The target is a stress-response A/B barrel domain-containing protein from Piloderma croceum, possibly just one domain of it.

Target sequence: MSQPVNHIVWFKYKDGVDEPTRQSIFDAFLKLKEACILKEAFEGLPVTNLPYIWDIRAGHQSSKEPIAADIDDVFIVIFPTEQHRDYYVQVDDAHANFVKEYMVGKVDALVADFENADAPPSQESRKCGG

Starting binder, an 87-residue minibinder: NIDWENLTEEEAEEEIEILEERYEELSEIIAATSESNPLYNGMVARRDSLKEFIKNIKKDPDSPKLREGLVYLVEFMKDYLEFLRSQ

A model of the two together, with the target as the first chain:
Amino acid sequence: MSQPVNHIVWFKYKDGVDEPTRQSIFDAFLKLKEACILKEAFEGLPVTNLPYIWDIRAGHQSSKEPIAADIDDVFIVIFPTEQHRDYYVQVDDAHANFVKEYMVGKVDALVADFENADAPPSQESRKCGG
Amino acid sequence: NIDWENLTEEEAEEEIEILEERYEELSEIIAATSESNPLYNGMVARRDSLKEFIKNIKKDPDSPKLREGLVYLVEFMKDYLEFLRSQ
């Protein structure tokens, strides 16, 4: 079986984006865990009209280390499988609207996706090499 | 591997019963969770959506779309509950 995917997003707000706007973007991102639902068939995922994101964890950059990344907010979106992560990126209209309405012109973002290294291999498949 | 297209009436009833167990399990976790817990609202949204799905498939148990969703949700909820317990 596929493993859960951790989808990490780092936001750096553009100059001129004030604190109330940053808070509205932060809050809107967190609402995606309810707003993102399976509305279309995709890669073995059926139409359920139910939420599919396990959790979104979020916070403000608080590292005091000299090497701390120059970013403002961090989000971790936890998907049950890579197919759900791909649906989110390629199909989900709530996500697409969030990008259009809240990110364009306001936020520079970095993304990293990974599966937990300590998870046992799936019995059915695991990519080798890498 | 149960194919939702070839699900018998007996198999569908068994899957509905399992999904109801998942619903009750989630309800128990919610009842034991503070409203200030960051996971709380997501759990409530899931429980409410599950209640509606179960209501719908009981009304229309032969619906191919609902049967496909049923097979998926039984597995999805198993994994989601394991995730919640690991938190």

The site on the target spans helical residues Lys33, Glu34 and His84, strand residues Trp54, Asp55, Arg57 and Ile78, and loop residues Leu38, Leu45 through Tyr52, and Pro80. The binder faces it mainly with its second and third helices. Every structure and every effect on binding described here comes from computation, not experiment. Each variant is built on, and compared with, the best design so far, called the incumbent.

## Positions 46, 49 and 72

What happens with alanine in place of both Arg46 and Ser49, and phenylalanine in place of Tyr72? Arg46 touches target Pro51 and hydrogen-bonds to the Ile53 backbone, Ser49 meets target Leu50, and Tyr72 lies against target Leu38, Pro46, Thr48 and His84, hydrogen-bonding to the last.

Predicted binding is improved, and this variant becomes the incumbent. Ala46 only grazes the target, Ala49 keeps the Leu50 contact, and Phe72 gains Leu45 but loses His84. No single replacement can yet take the credit.

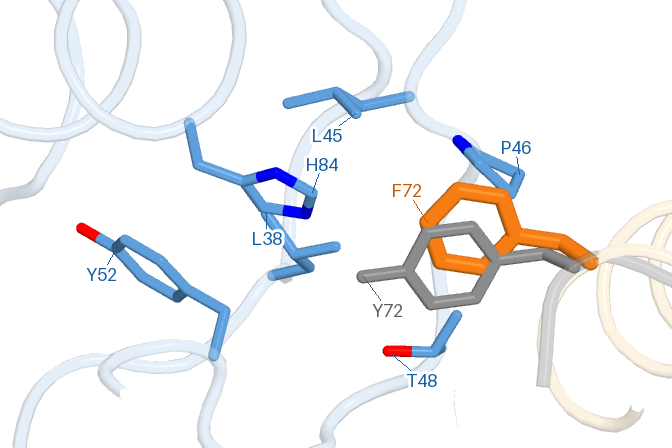
Phenylalanine in place of Tyr72 near target Leu38, Pro46 and His84, with the old side chain gray, the new one orange and target residues blue. Throughout, dashed lines are the polar contacts of just the one model drawn; the description keeps to bonds found in a majority of the models.

## Position 49

How does serine fare in place of Ala49, which rests on target Leu50?

The predicted loss is large. The binder shifts, and Ser49 makes no lasting contact. A methyl group probably suits the nonpolar leucine better than a hydroxyl does, suggesting that Ala49 contributed to the earlier gain.

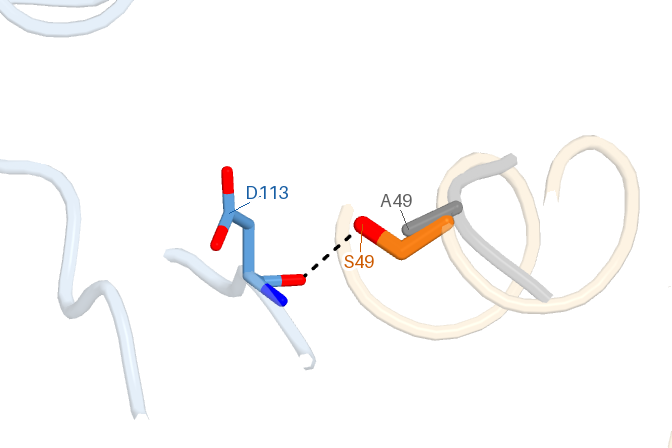
Serine in place of Ala49 near target Asp113, with the old binder laid onto the new pose.

## Position 73

What does valine do in place of Leu73, a third-helix residue touching target Thr48 and Leu50?

It is predicted to weaken binding. Val73 retains only Thr48, and the binder's own Leu50 also loses contact with target Leu50, although binder Phe53 moves against it. Valine may be too short to fill the space.

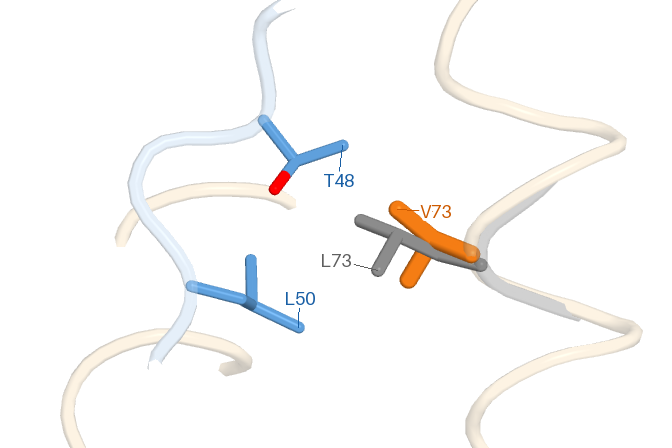
Valine in place of Leu73, beside target Thr48 and Leu50.

## Position 73 again

And methionine in place of Leu73, at the same contact with target Thr48 and Leu50?

This is expected to reduce affinity sharply. No reliable bound arrangement emerges, so there are no contacts to interpret. Methionine is nonpolar too, but its longer, unbranched shape may fit poorly.

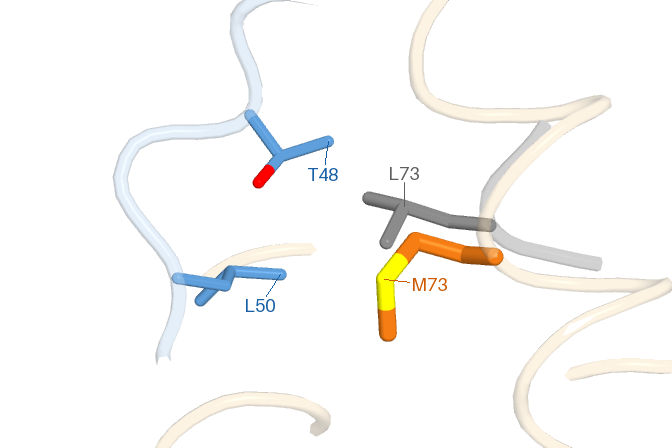
Methionine in place of Leu73, with target Thr48 and Leu50.

## Position 42

What follows from serine in place of Gly42, which only brushes target Glu34 from the second helix?

The replacement is predicted to be advantageous and is carried forward. Ser42 settles against target Lys33 and Glu34, and its backbone hydrogen-bonds to Glu34. A small polar side chain plausibly fills a gap beside these charged residues, and removing glycine may steady the helix.

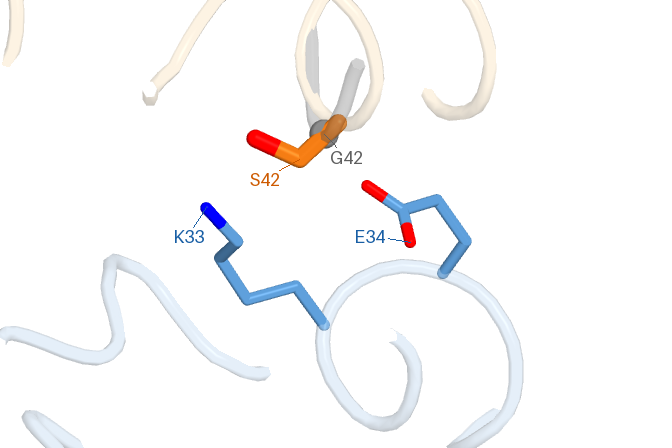
Serine in place of Gly42, next to target Lys33 and Glu34.

## Positions 42, 73 and 83

What about alanine in place of Ser42, methionine in place of Leu73 and tyrosine in place of Phe83? The original residues meet, respectively, target Lys33 and Glu34, Thr48 and Leu50, and Trp54 and Asp55.

Predicted binding is greatly reduced, and the complex cannot be modelled with confidence. Met73 alone had a similar effect, so the other two replacements cannot be judged.

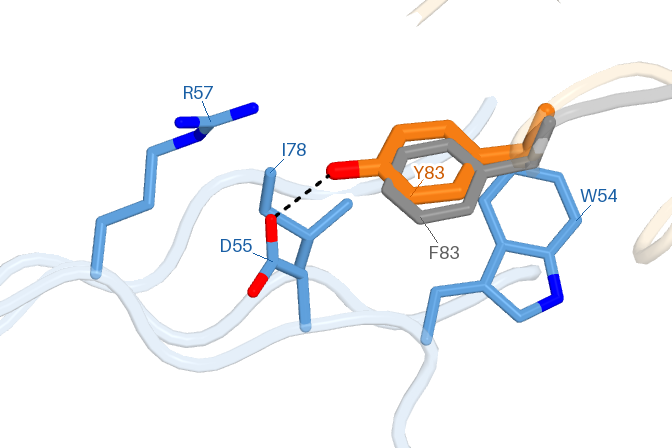
Tyrosine in place of Phe83, with target Trp54, Asp55, Arg57 and Ile78.

## Position 45

How does the interface respond to isoleucine in place of Ala45, which sits against target Glu34?

The variant is predicted to be severely damaging. Ile45 adds a contact with target Pro51, but binder Ser42 loses its hydrogen bond and the two chains' Leu50 residues part. The extra bulk probably pushes the second helix away.

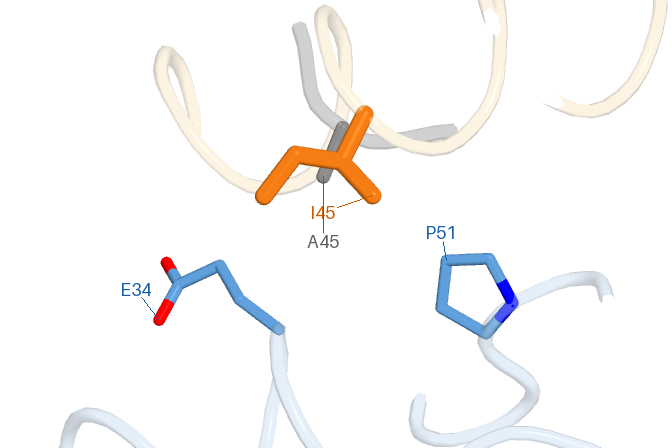
Isoleucine in place of Ala45, near target Glu34 and Pro51.

## Position 38

What is the effect of tryptophan in place of Pro38, a loop residue whose backbone hydrogen-bonds to target Lys33?

The result is a predicted loss. Trp38 keeps that bond and adds contacts with target Ile56 and Arg57. The contacts do not explain the decline, but more touching is evidently not enough.

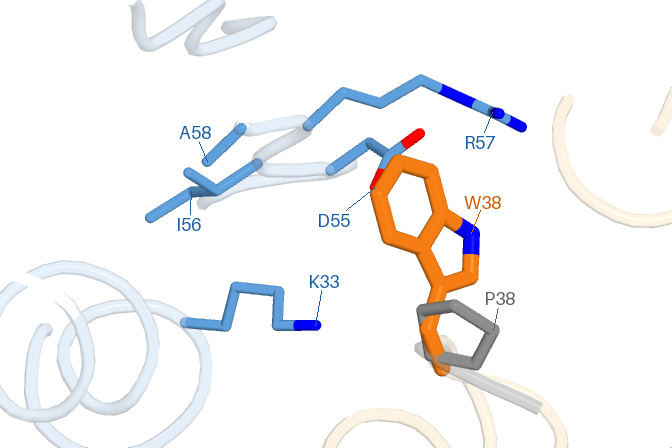
Tryptophan in place of Pro38, with target Lys33, Ile56 and Arg57.

## Position 83

What happens with lysine in place of Phe83, whose ring lies on target Trp54 and Asp55?

Lysine is predicted to weaken binding drastically, leaving no dependable model of the complex. Although it might pair with Asp55, a flexible, charged chain is probably a poor substitute for a flat ring against tryptophan.

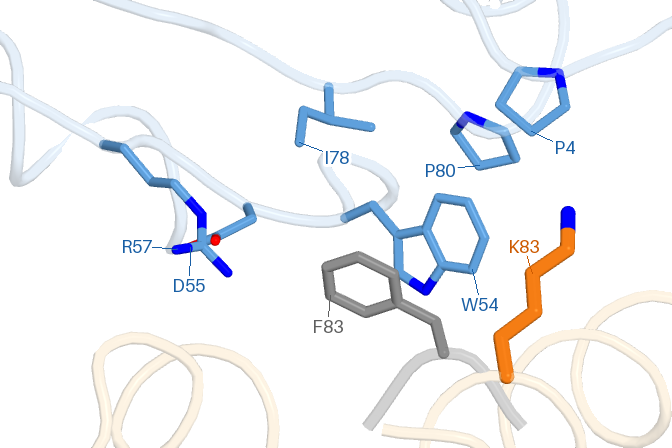
Lysine in place of Phe83, near target Trp54, Asp55 and Ile78.

## Position 80

How does methionine compare in place of Tyr80, another third-helix neighbour of target Trp54?

Predicted binding is much reduced. Met80 still touches Trp54, and binder Asn41 newly reaches target Glu34, so the contacts offer no clear explanation. The broad, rigid tyrosine ring may provide packing that methionine cannot.

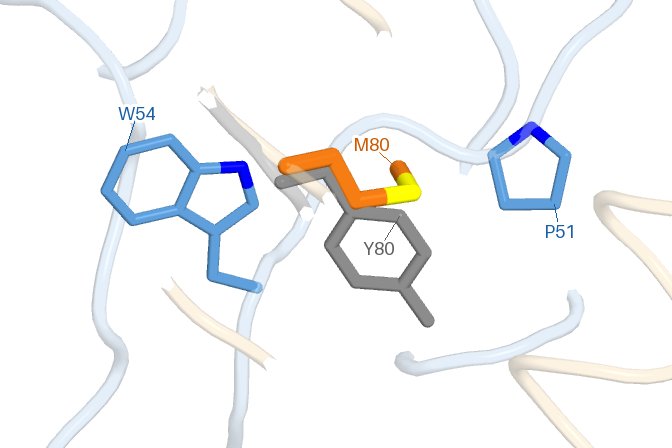
Methionine in place of Tyr80, beside target Pro51 and Trp54.

## Positions 73, 79 and 83

What comes of arginine in place of Leu73, glutamine in place of Asp79 and asparagine in place of Phe83? Leu73 meets target Thr48 and Leu50, Asp79 meets Trp54, and Phe83 meets Trp54 and Asp55.

Together they bring a large predicted loss, with no trustworthy placement of the binder. A long charged chain at 73 and a missing ring at 83 are both plausible causes, but neither is isolated here.

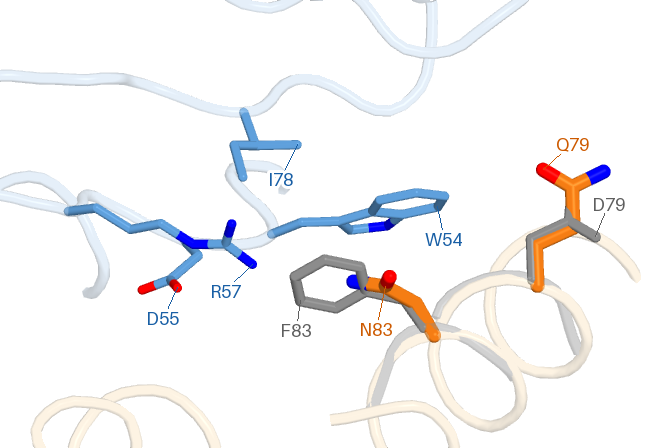
Asparagine in place of Phe83 and glutamine in place of Asp79 near target Trp54 and Asp55, with the variant laid onto the earlier design's pose.

## Position 38 again

What does aspartate do in place of Pro38, where the binder's backbone bonds to target Lys33?

Predicted binding is essentially unchanged, and the incumbent stays. Asp38 makes the same bond, which needs no particular side chain. A negative charge near the lysine brings no evident benefit.

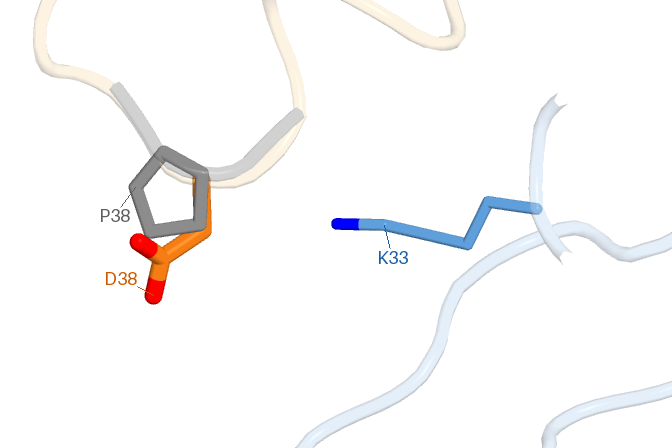
Aspartate in place of Pro38, next to target Lys33.

## Position 53

What about tryptophan in place of Phe53, which lightly touches target Thr48 and Leu50 from the second helix?

It is expected to reduce affinity. Trp53 presses on both residues and hydrogen-bonds to the Thr48 backbone, but binder Phe72 loses target Leu38. The larger ring may gain its contacts at the expense of the neighbouring helix's fit.

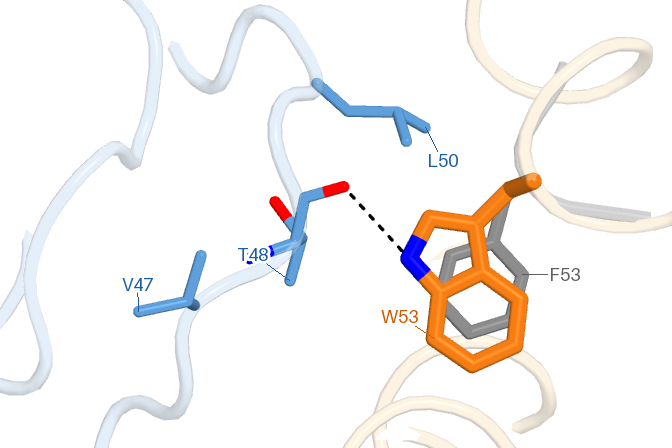
Tryptophan in place of Phe53, with target Val47, Thr48 and Leu50.

## Position 46

How does isoleucine fare in place of Ala46, which skims target Leu50 and Pro51?

The replacement is predicted to be tolerated, with no gain to carry forward. Ile46 rests on Pro51. There seems to be room here, unlike at position 45, but little reward for filling it.

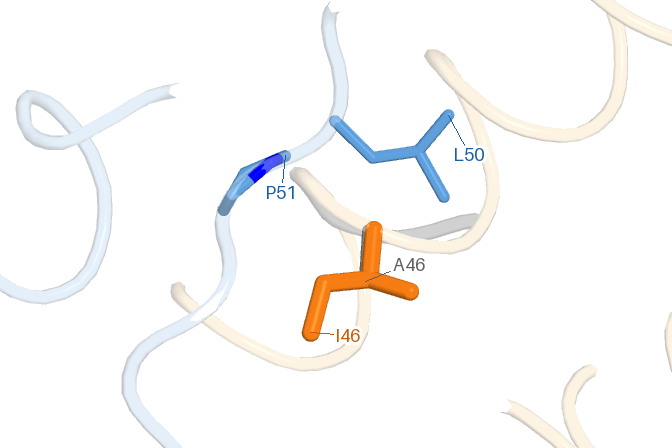
Isoleucine in place of Ala46, near target Leu50 and Pro51.

## Position 38 with glutamate

What follows from glutamate in place of Pro38, at the backbone bond to target Lys33?

Predicted binding is again about unchanged, so proline remains. Glu38 preserves the bond, and its longer reach adds no contact. As with aspartate, the backbone appears to do the work.

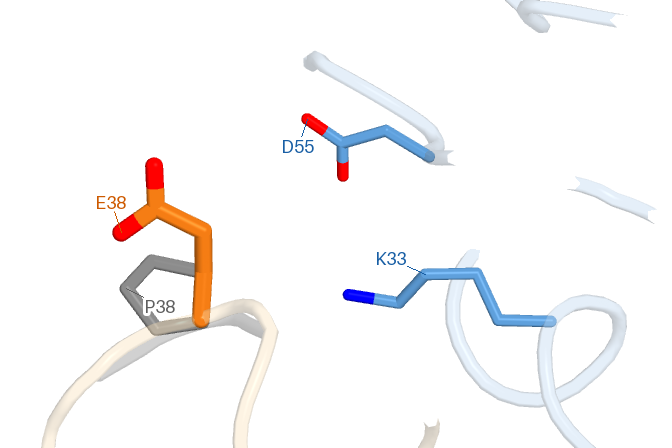
Glutamate in place of Pro38, with target Lys33 and Asp55.

## Position 72

What is the effect of tyrosine in place of Phe72, which lies against target Leu38, Leu45, Pro46 and Thr48?

Restoring tyrosine is predicted to strengthen binding, giving a new incumbent. Tyr72 gives up Leu45 but regains its hydrogen bond to target His84, and binder Phe76 picks up target Trp54. The hydroxyl probably anchors the ring, which suggests that the first variant gained despite its phenylalanine.

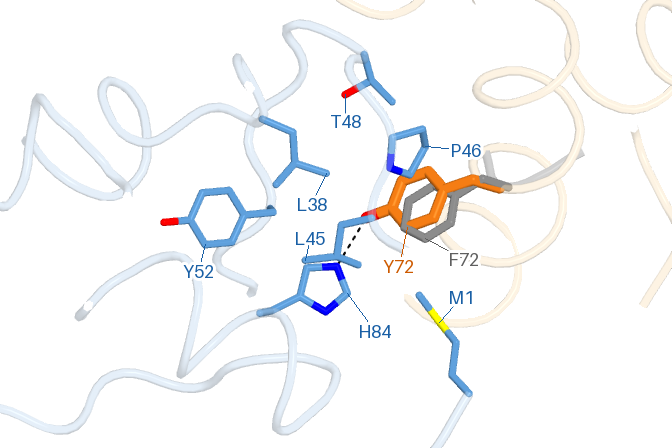
Tyrosine in place of Phe72, among target Leu38, Pro46, Thr48 and His84.

## Positions 39, 65 and 73

What happens with methionine in place of Leu39, alanine in place of Lys65 and asparagine in place of Leu73? The original residues touch, respectively, target Asp55, Val47, and both Thr48 and Leu50.

The combination is predicted to be tolerated but no better, and it is not kept. Ala65 loses Val47, while Met39 and Asn73 retain their predecessors' contacts. Asparagine resembles leucine in length and branching, so shape may matter most at 73, although opposing effects could be cancelling.

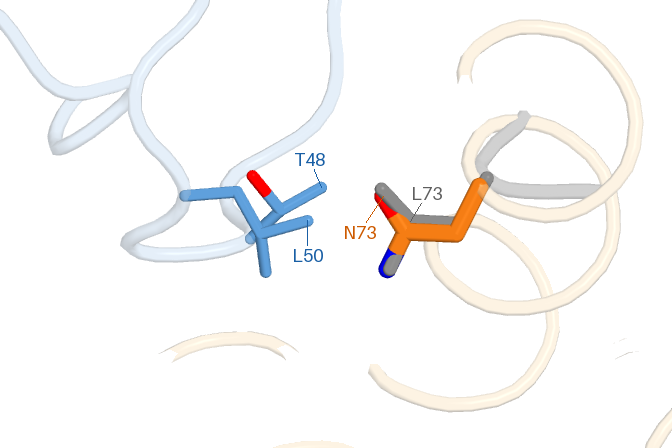
Asparagine in place of Leu73, beside target Thr48 and Leu50.

## Position 75

What does leucine do in place of Glu75, a third-helix residue with no consistent target contact?

Predicted binding is effectively unchanged, and the incumbent stands. Leu75 just grazes target Met1, probably too peripheral a contact to matter.

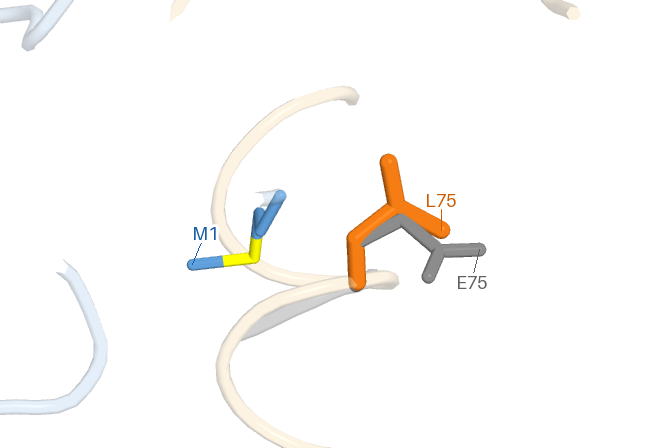
Leucine in place of Glu75, near target Met1.

## What the target favors

The best design has serine in place of Gly42 and alanine in place of both Arg46 and Ser49, with Tyr72 restored. Its interface is modelled confidently, and its predicted binding is greatly improved over the start.

Final sequence: NIDWENLTEEEAEEEIEILEERYEELSEIIAATSESNPLYNSMVAARDALKEFIKNIKKDPDSPKLREGLVYLVEFMKDYLEFLRSQ

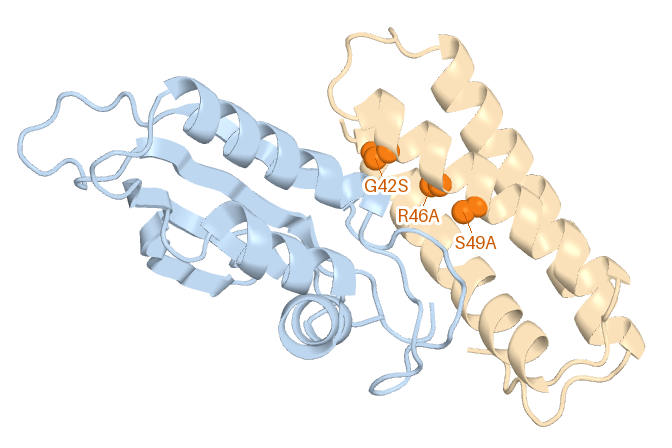
The final complex, with the target pale blue, the binder pale orange and side chains that differ from the start as orange spheres.

On the binder's second helix, the predictions favor small residues: serine at 42 beside target Lys33 and Glu34, alanine at 45 against Glu34, and alanine at 49 against Leu50. Position 46 accepts alanine or isoleucine. In the preceding loop, position 38 contributes through its backbone and accepts proline or an acidic residue.

On the third helix, they favor tyrosine at 72 to hydrogen-bond with target His84, a leucine-shaped side chain at 73 against Thr48 and Leu50, and aromatic rings at 80 and 83 against Trp54. Binder Phe76 completes this aromatic face, though it was never varied.

They argue against isoleucine at 45, serine at 49, tryptophan at 38 or 53, valine or methionine at 73, methionine at 80 and lysine at 83. Close fit along both helices appears to count for more than extra contacts from larger side chains.